Engineer: A proline sits at the heart of this site, in a strand near the N-terminus of the target, a cupin domain-containing protein. The binder is a nanobody, and both chains are numbered sequentially.

Target: MQRGIIPINQFFELEYRYHDKDMNYKYFNRRFEIYLIGKKGAQKVYILHMDNCDIRPGKWAPHIHRASNVAKKLYFGVTTLNWNEIKENFLAAIIAEIGDTYKADAKKAVVNLLSPKL

Starting binder: EVQLVESGGGLVQAGGSLRLSCAASGFTFSRNTMYWYRQAPGKEREWVAAISANGYAVYADSVKGRFTISRDNSKNTVYLQMNSLKPEDTAVYYCNVDLRKGDYSYTNYWGQGTQVTVSS

A model of the two together, with the target as the first chain:
Amino acid sequence: MQRGIIPINQFFELEYRYHDKDMNYKYFNRRFEIYLIGKKGAQKVYILHMDNCDIRPGKWAPHIHRASNVAKKLYFGVTTLNWNEIKENFLAAIIAEIGDTYKADAKKAVVNLLSPKL
Amino acid sequence: EVQLVESGGGLVQAGGSLRLSCAASGFTFSRNTMYWYRQAPGKEREWVAAISANGYAVYADSVKGRFTISRDNSKNTVYLQMNSLKPEDTAVYYCNVDLRKGDYSYTNYWGQGTQVTVSS
């Protein structure tokens, strides 16, 4: 598993978790999770994340979970996305949560998310 | 044992420069985001800068354009280059890392700090 943190600013950061690519034929897709984390001094608070870890038919598309209801999946409005479109939808979800004040900081951090190498 | 050891602090006149270093041990430095914080007398500790494992750096507004965070993964060391120093930059500067303990939990580690004093 490849994991790391992309800082946003003093209040927020992104944590990414990219699962290892399975070399077996049936596991070509790389699964990923990307978390929005709030910072309160030294404490960290989970806010939301995006993942594609549901392997069921029709459920594998990237989607959002919020800390307020982690069981609910919020799919993007399209059925097929490239990495830039995935990042744009994730950025929109982040801005909806943290507000416009930090939009530029969030955008810079999202631009710096490395591709999970699909 | 995780250890963070800051150095490079001192007394400098306003407009001057200092370079802080933080030598790290006891964890996989190259995989972790590193932080600089500072604490002025009578104030709460405040975030100054962070640098990701891949070198993406972010700064507090009060130091943006004057301070540069960098890292050398071969030396397990993070740096803070401080230029155009002002009296309000006077503080103890701390190196910090958050290490993953579980899926949603971290353990914070701090150095002992290095004093920076900027005279007018």

Analyst: That proline is the target's Pro7. Every structure and binding effect here is predicted, and none is measured. Each mutant is compared with the template, the best design so far.

Engineer: Take S52A, N54I, Y56L and Y104S. The binder's Tyr56 rests against the target's Ile6, Pro7, Lys108, Ala109 and Asn112; the other three make glancing contact. Does this improve binding?

Analyst: No, predicted binding is far worse, with no reliable pose. Losing the broad ring at 56 may matter, but the four changes cannot be separated.

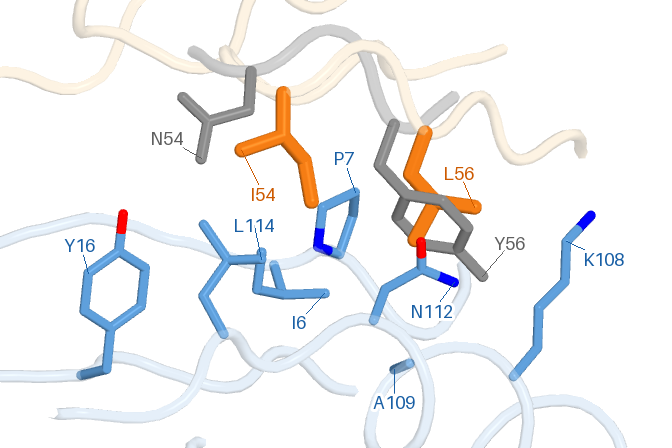
Y56L and N54I near the target's Pro7, Asn112 and Leu114, with old side chains gray, new ones orange and target residues blue. The close-ups each come from a single predicted structure, whose polar contacts are dashed; only those that persist from model to model count as bonds in the text.

Engineer: In CDR3, Arg100 and Tyr106 both engage the target's Glu15, and Arg100 lies near its Arg3 and Arg17. Do R100Y and Y106K weaken or strengthen the association?

Analyst: They strengthen it in the model, giving a new template. Tyr100 lies against the target's Arg3 and hydrogen-bonds to Glu15. Lys106 forms a salt bridge with Glu15, though near the target's Lys44. The pair probably relieves repulsion from the arginines while keeping Glu15 paired.

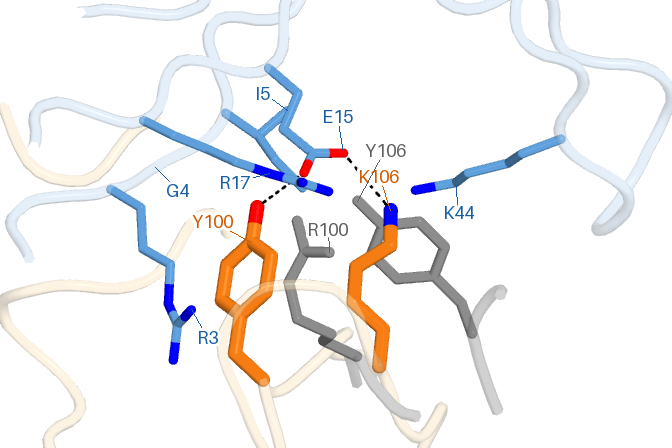
R100Y and Y106K with the target's Arg3, Glu15, Arg17 and Lys44.

Engineer: The binder's Arg31 and Ser105 have no lasting target contact. Which way does affinity move with R31I and S105D?

Analyst: Predicted affinity stays about level. Neither replacement finds a steady partner, and the template stands.

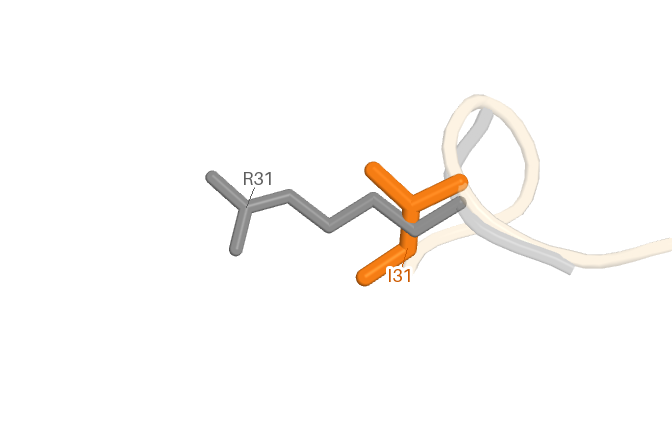
R31I, with no target residue close enough to draw.

Engineer: Tyr104 leans on the target's Arg17. Is Y104W bad news for binding?

Analyst: Neither good nor bad, as predicted, so tyrosine stays. Tryptophan leans on the same arginine, suggesting either ring can cover its flat charged group.

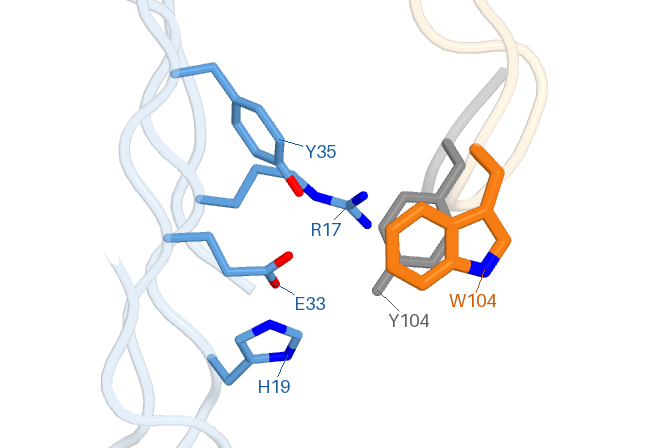
Y104W with the target's Arg17, His19 and Glu33.

Engineer: Does Y104G, at that same contact, improve binding?

Analyst: No, computed binding is worse, and the change is dropped. Glycine leaves the target's Arg17 and only grazes Arg3, while the binder's Gly102 loses a backbone hydrogen bond to Arg3. The ring probably supplies contact and steadies the loop.

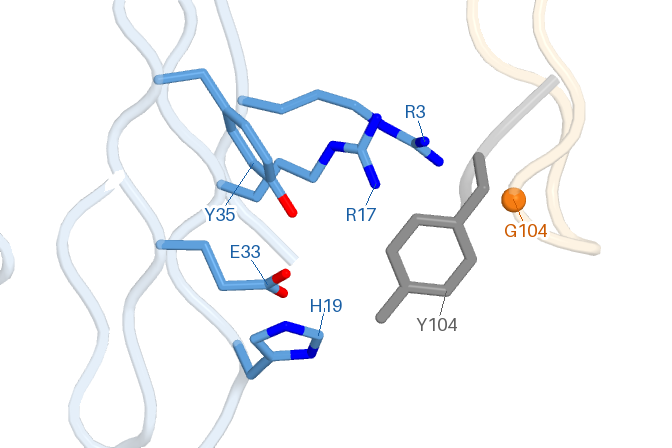
Y104G with the target's Arg3, Arg17 and Glu33.

Engineer: Consider Y56H, D98N, Y100E and K106S. Tyr56 covers the target's Pro7 and nearby helix. Asp98 pairs with the target's Lys44 but sits near Glu13, while Tyr100 and Lys106 hold its Glu15. Weaker or stronger?

Analyst: Stronger in the prediction, and this becomes the template. His56 keeps much of the packing and hydrogen-bonds to the backbone of Pro7. Asn98 hydrogen-bonds to the target's Arg3, Glu100 forms a salt bridge with Arg17, and Ser106 merely brushes Arg3. Tyr104 also reaches the target's Glu33. CDR3 seems better matched to the arginines, though no single change can take credit.

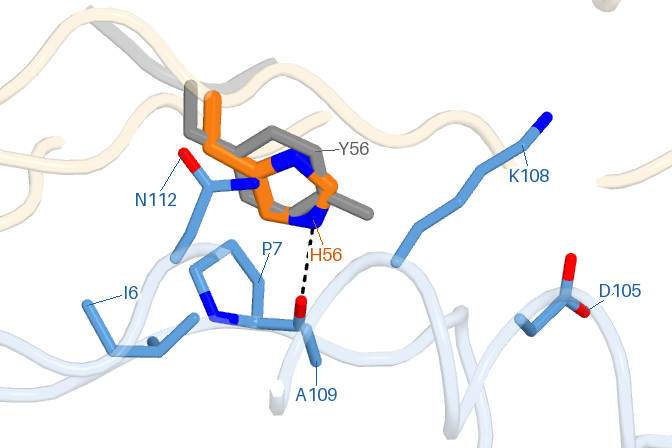
Y56H with the target's Pro7, Lys108 and Asn112.

Engineer: The binder's Tyr35 hydrogen-bonds to the target's Glu13, and Tyr104 to its Glu33. Where does affinity go with Y35F and Y104F?

Analyst: Sharply downward in the model, which finds no convincing complex. Both rings remain but lose their hydroxyls, so one or both hydrogen bonds likely matter.

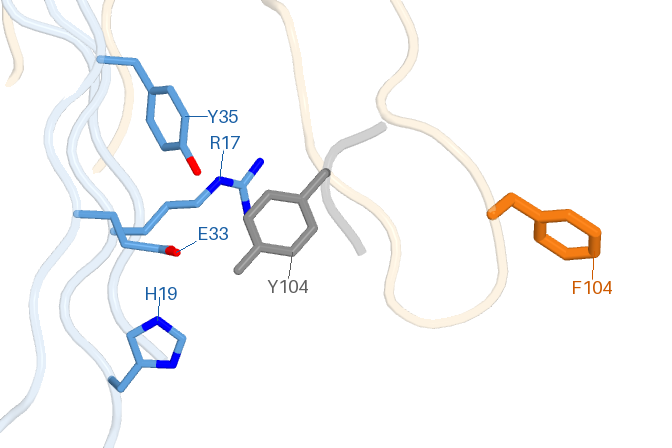
Y104F laid onto the template's pose, with the target's Arg17 and Glu33.

Engineer: Ser52 and Asn54 skim the target, Asn98 bonds to its Arg3, and Tyr104 meets its Arg17 and Glu33. Are S52Y, N54H, N98R and Y104D bad news?

Analyst: Yes, predicted binding falls steeply and the pose is uncertain. Possible causes include crowding at 52, a positive charge beside Arg3, and an acid replacing the ring beside Glu33.

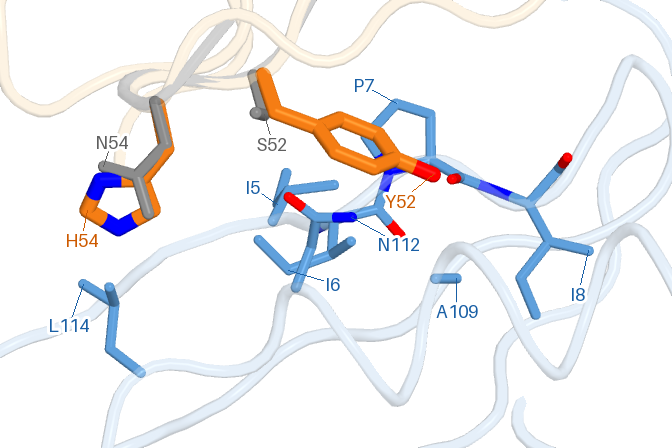
S52Y and N54H laid onto the template's pose, with the target's Ile5, Pro7 and Leu114.

Engineer: Thr33 hydrogen-bonds to the backbone of the target's Ile5, Val58 touches its Pro7, Ile8 and Asn9, and Arg31 and Asn54 are marginal. Do R31F, T33P, N54S and V58A improve binding?

Analyst: No, it is modelled as much worse, without a dependable pose. Proline cannot supply threonine's hydrogen bond, one plausible cause among four changes.

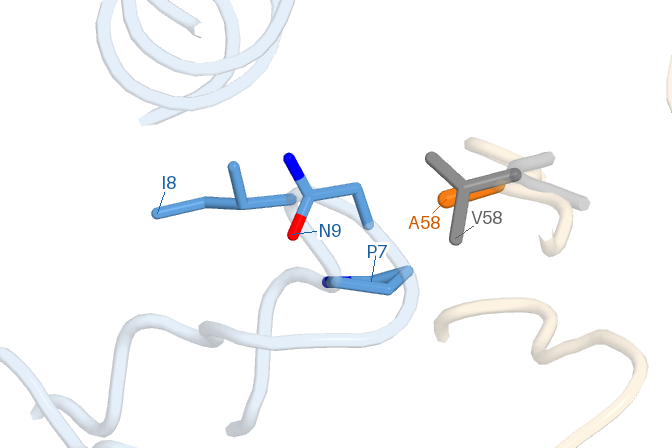
V58A with the target's Pro7, Ile8 and Asn9.

Engineer: Does Y35M alone, replacing the binder's partner for the target's Glu13, weaken or strengthen the association?

Analyst: It greatly weakens the predicted association, and no clear pose emerges. This isolates the binder's Tyr35. Methionine lacks both ring and hydroxyl, so the bond to Glu13 is plausibly an anchor.

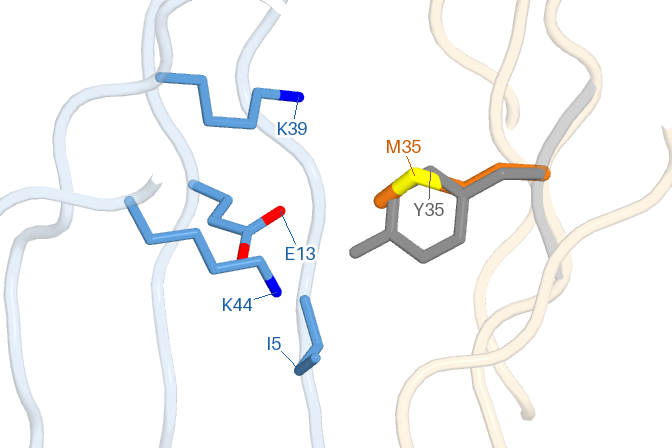
Y35M laid onto the template's pose, with the target's Glu13 and Lys44.

Engineer: How does affinity move with Y35T, S52H, N98S and E100L? Ser52 skims the strand, and the other three bond to the target's Glu13, Arg3 and Arg17, respectively.

Analyst: Far downward, by prediction, with no trustworthy placement. Threonine is probably too short to reach Glu13, and leucine cannot form a salt bridge, but the blame cannot be divided.

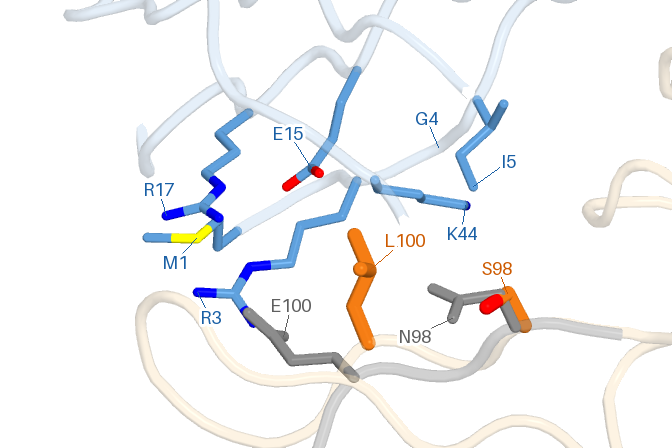
E100L and N98S with the target's Arg3, Glu15 and Arg17.

Engineer: Arg31 just grazes the target's Arg3. Is R31E bad news?

Analyst: It is predicted to be roughly neutral, so arginine stays. Glutamate also only grazes Arg3, apparently too loosely for charge to count.

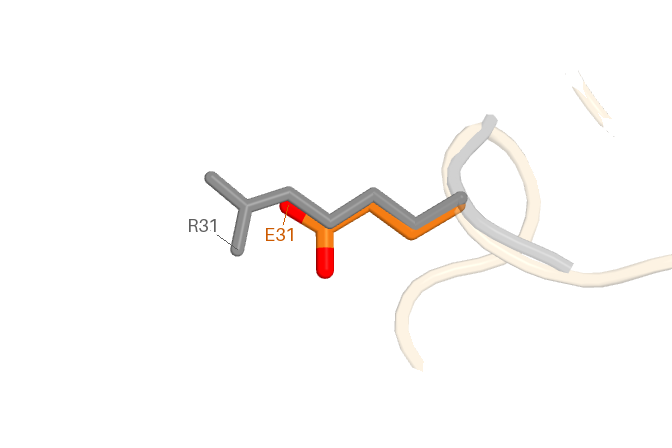
R31E, with no target residue near enough to show.

Engineer: Ala50 and Val58 both sit against the target's Pro7. Do A50N and V58Y improve binding?

Analyst: No, computed binding is far poorer, and the binder finds no settled position. Both side chains grow, which may overfill the space around the proline.

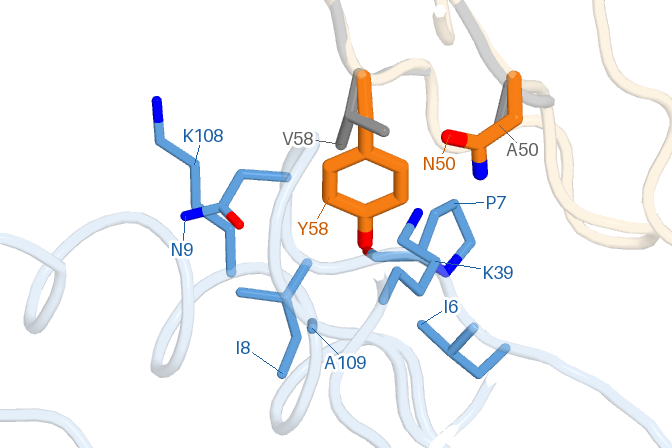
A50N and V58Y laid onto the template's pose, with the target's Pro7, Ile8 and Asn9.

Engineer: Thr33 holds the target's Ile5, and Asn54 brushes its Asn112 and Leu114. Do T33W and N54M weaken or strengthen the association?

Analyst: They weaken it greatly in the model, leaving the pose unresolved. Tryptophan probably disrupts threonine's close fit to the backbone, though methionine may contribute.

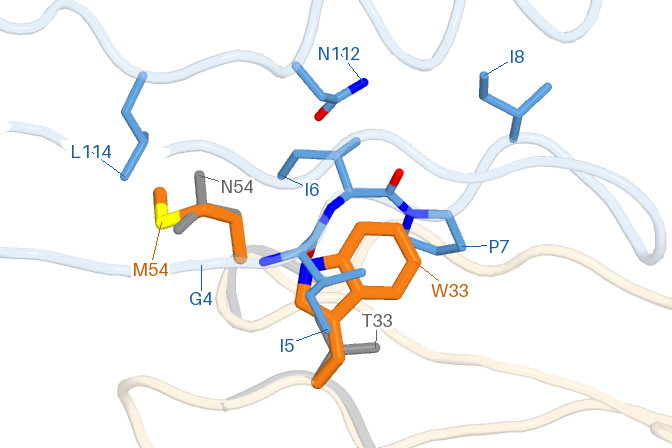
T33W and N54M laid onto the template's pose, with the target's Ile5, Asn112 and Leu114.

Engineer: Which way does affinity move with V58A alone, where valine touches the target's Pro7, Ile8 and Asn9?

Analyst: Upward in the prediction, making a new template. Ala58 keeps Pro7 and Ile8. The binder's His56 gains contact with the target's Ile6 and a hydrogen bond to Asn112, and the binder's Tyr35 bonds to the target's Lys44. Less bulk may let the surfaces settle together. The earlier mutant containing V58A presumably suffered from its other changes.

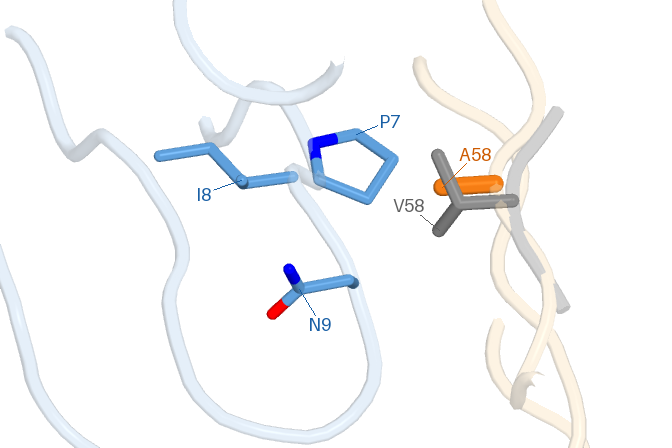
V58A with the target's Pro7, Ile8 and Asn9.

Engineer: Ser52 skims the target's Ile5 through Pro7, and Asn98 bonds to its Arg3. Are S52M and N98E bad news?

Analyst: Yes, predicted binding is much worse, with no credible pose. Glutamate might seem suited to Arg3, but its length or the target's Glu13 could interfere, and methionine may crowd the strand. The cause stays open.

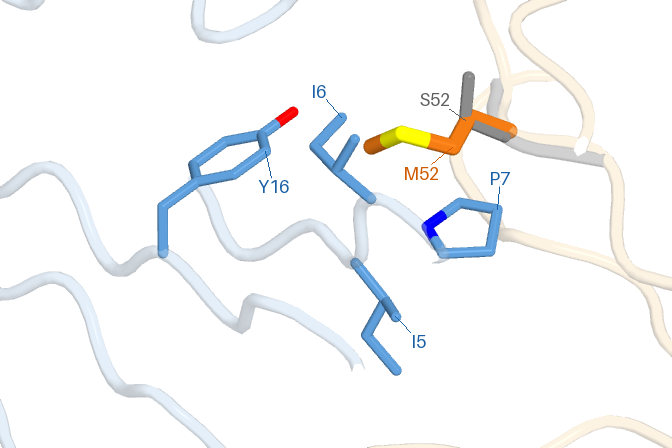
S52M laid onto the template's pose, with the target's Ile5, Ile6 and Pro7.

Engineer: Which design is best overall?

Analyst: The one carrying Y56H, V58A, D98N, R100E and Y106S. It is predicted to bind far better than the start, with a confidently modelled interface.

Final binder: EVQLVESGGGLVQAGGSLRLSCAASGFTFSRNTMYWYRQAPGKEREWVAAISANGHAAYADSVKGRFTISRDNSKNTVYLQMNSLKPEDTAVYYCNVNLEKGDYSSTNYWGQGTQVTVSS

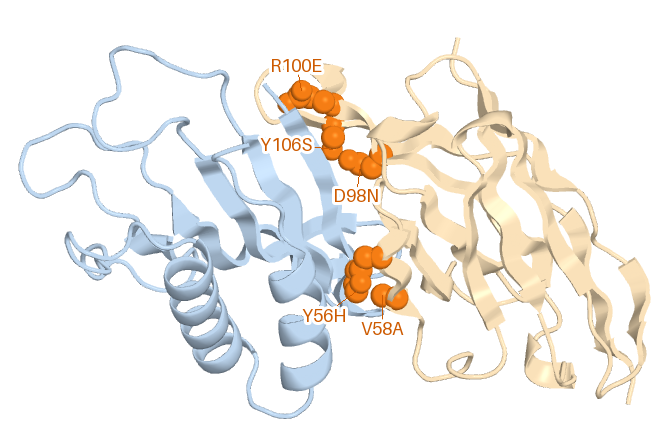
The final complex, target pale blue and binder pale orange, with side chains that differ from the start as orange spheres.

Engineer: What does this target want from a binder?

Analyst: Around its Pro7, the predictions favor small side chains at binder positions 50 and 58, and histidine at 56, packing and hydrogen-bonding between strand and helix. They favor Thr33 against the target's Ile5 backbone and the binder's Tyr35 reaching the target's Glu13 and Lys44. Facing the target's Arg3 and Arg17, they favor neutral, polar Asn98, acidic Glu100 and an aromatic ring at 104.

They disfavor replacing the binder's Tyr35 or stripping the ring from 104. Bulk at 33, 50, 52 or 58 and positive charge facing the arginines also look risky, although that evidence comes only from combined changes.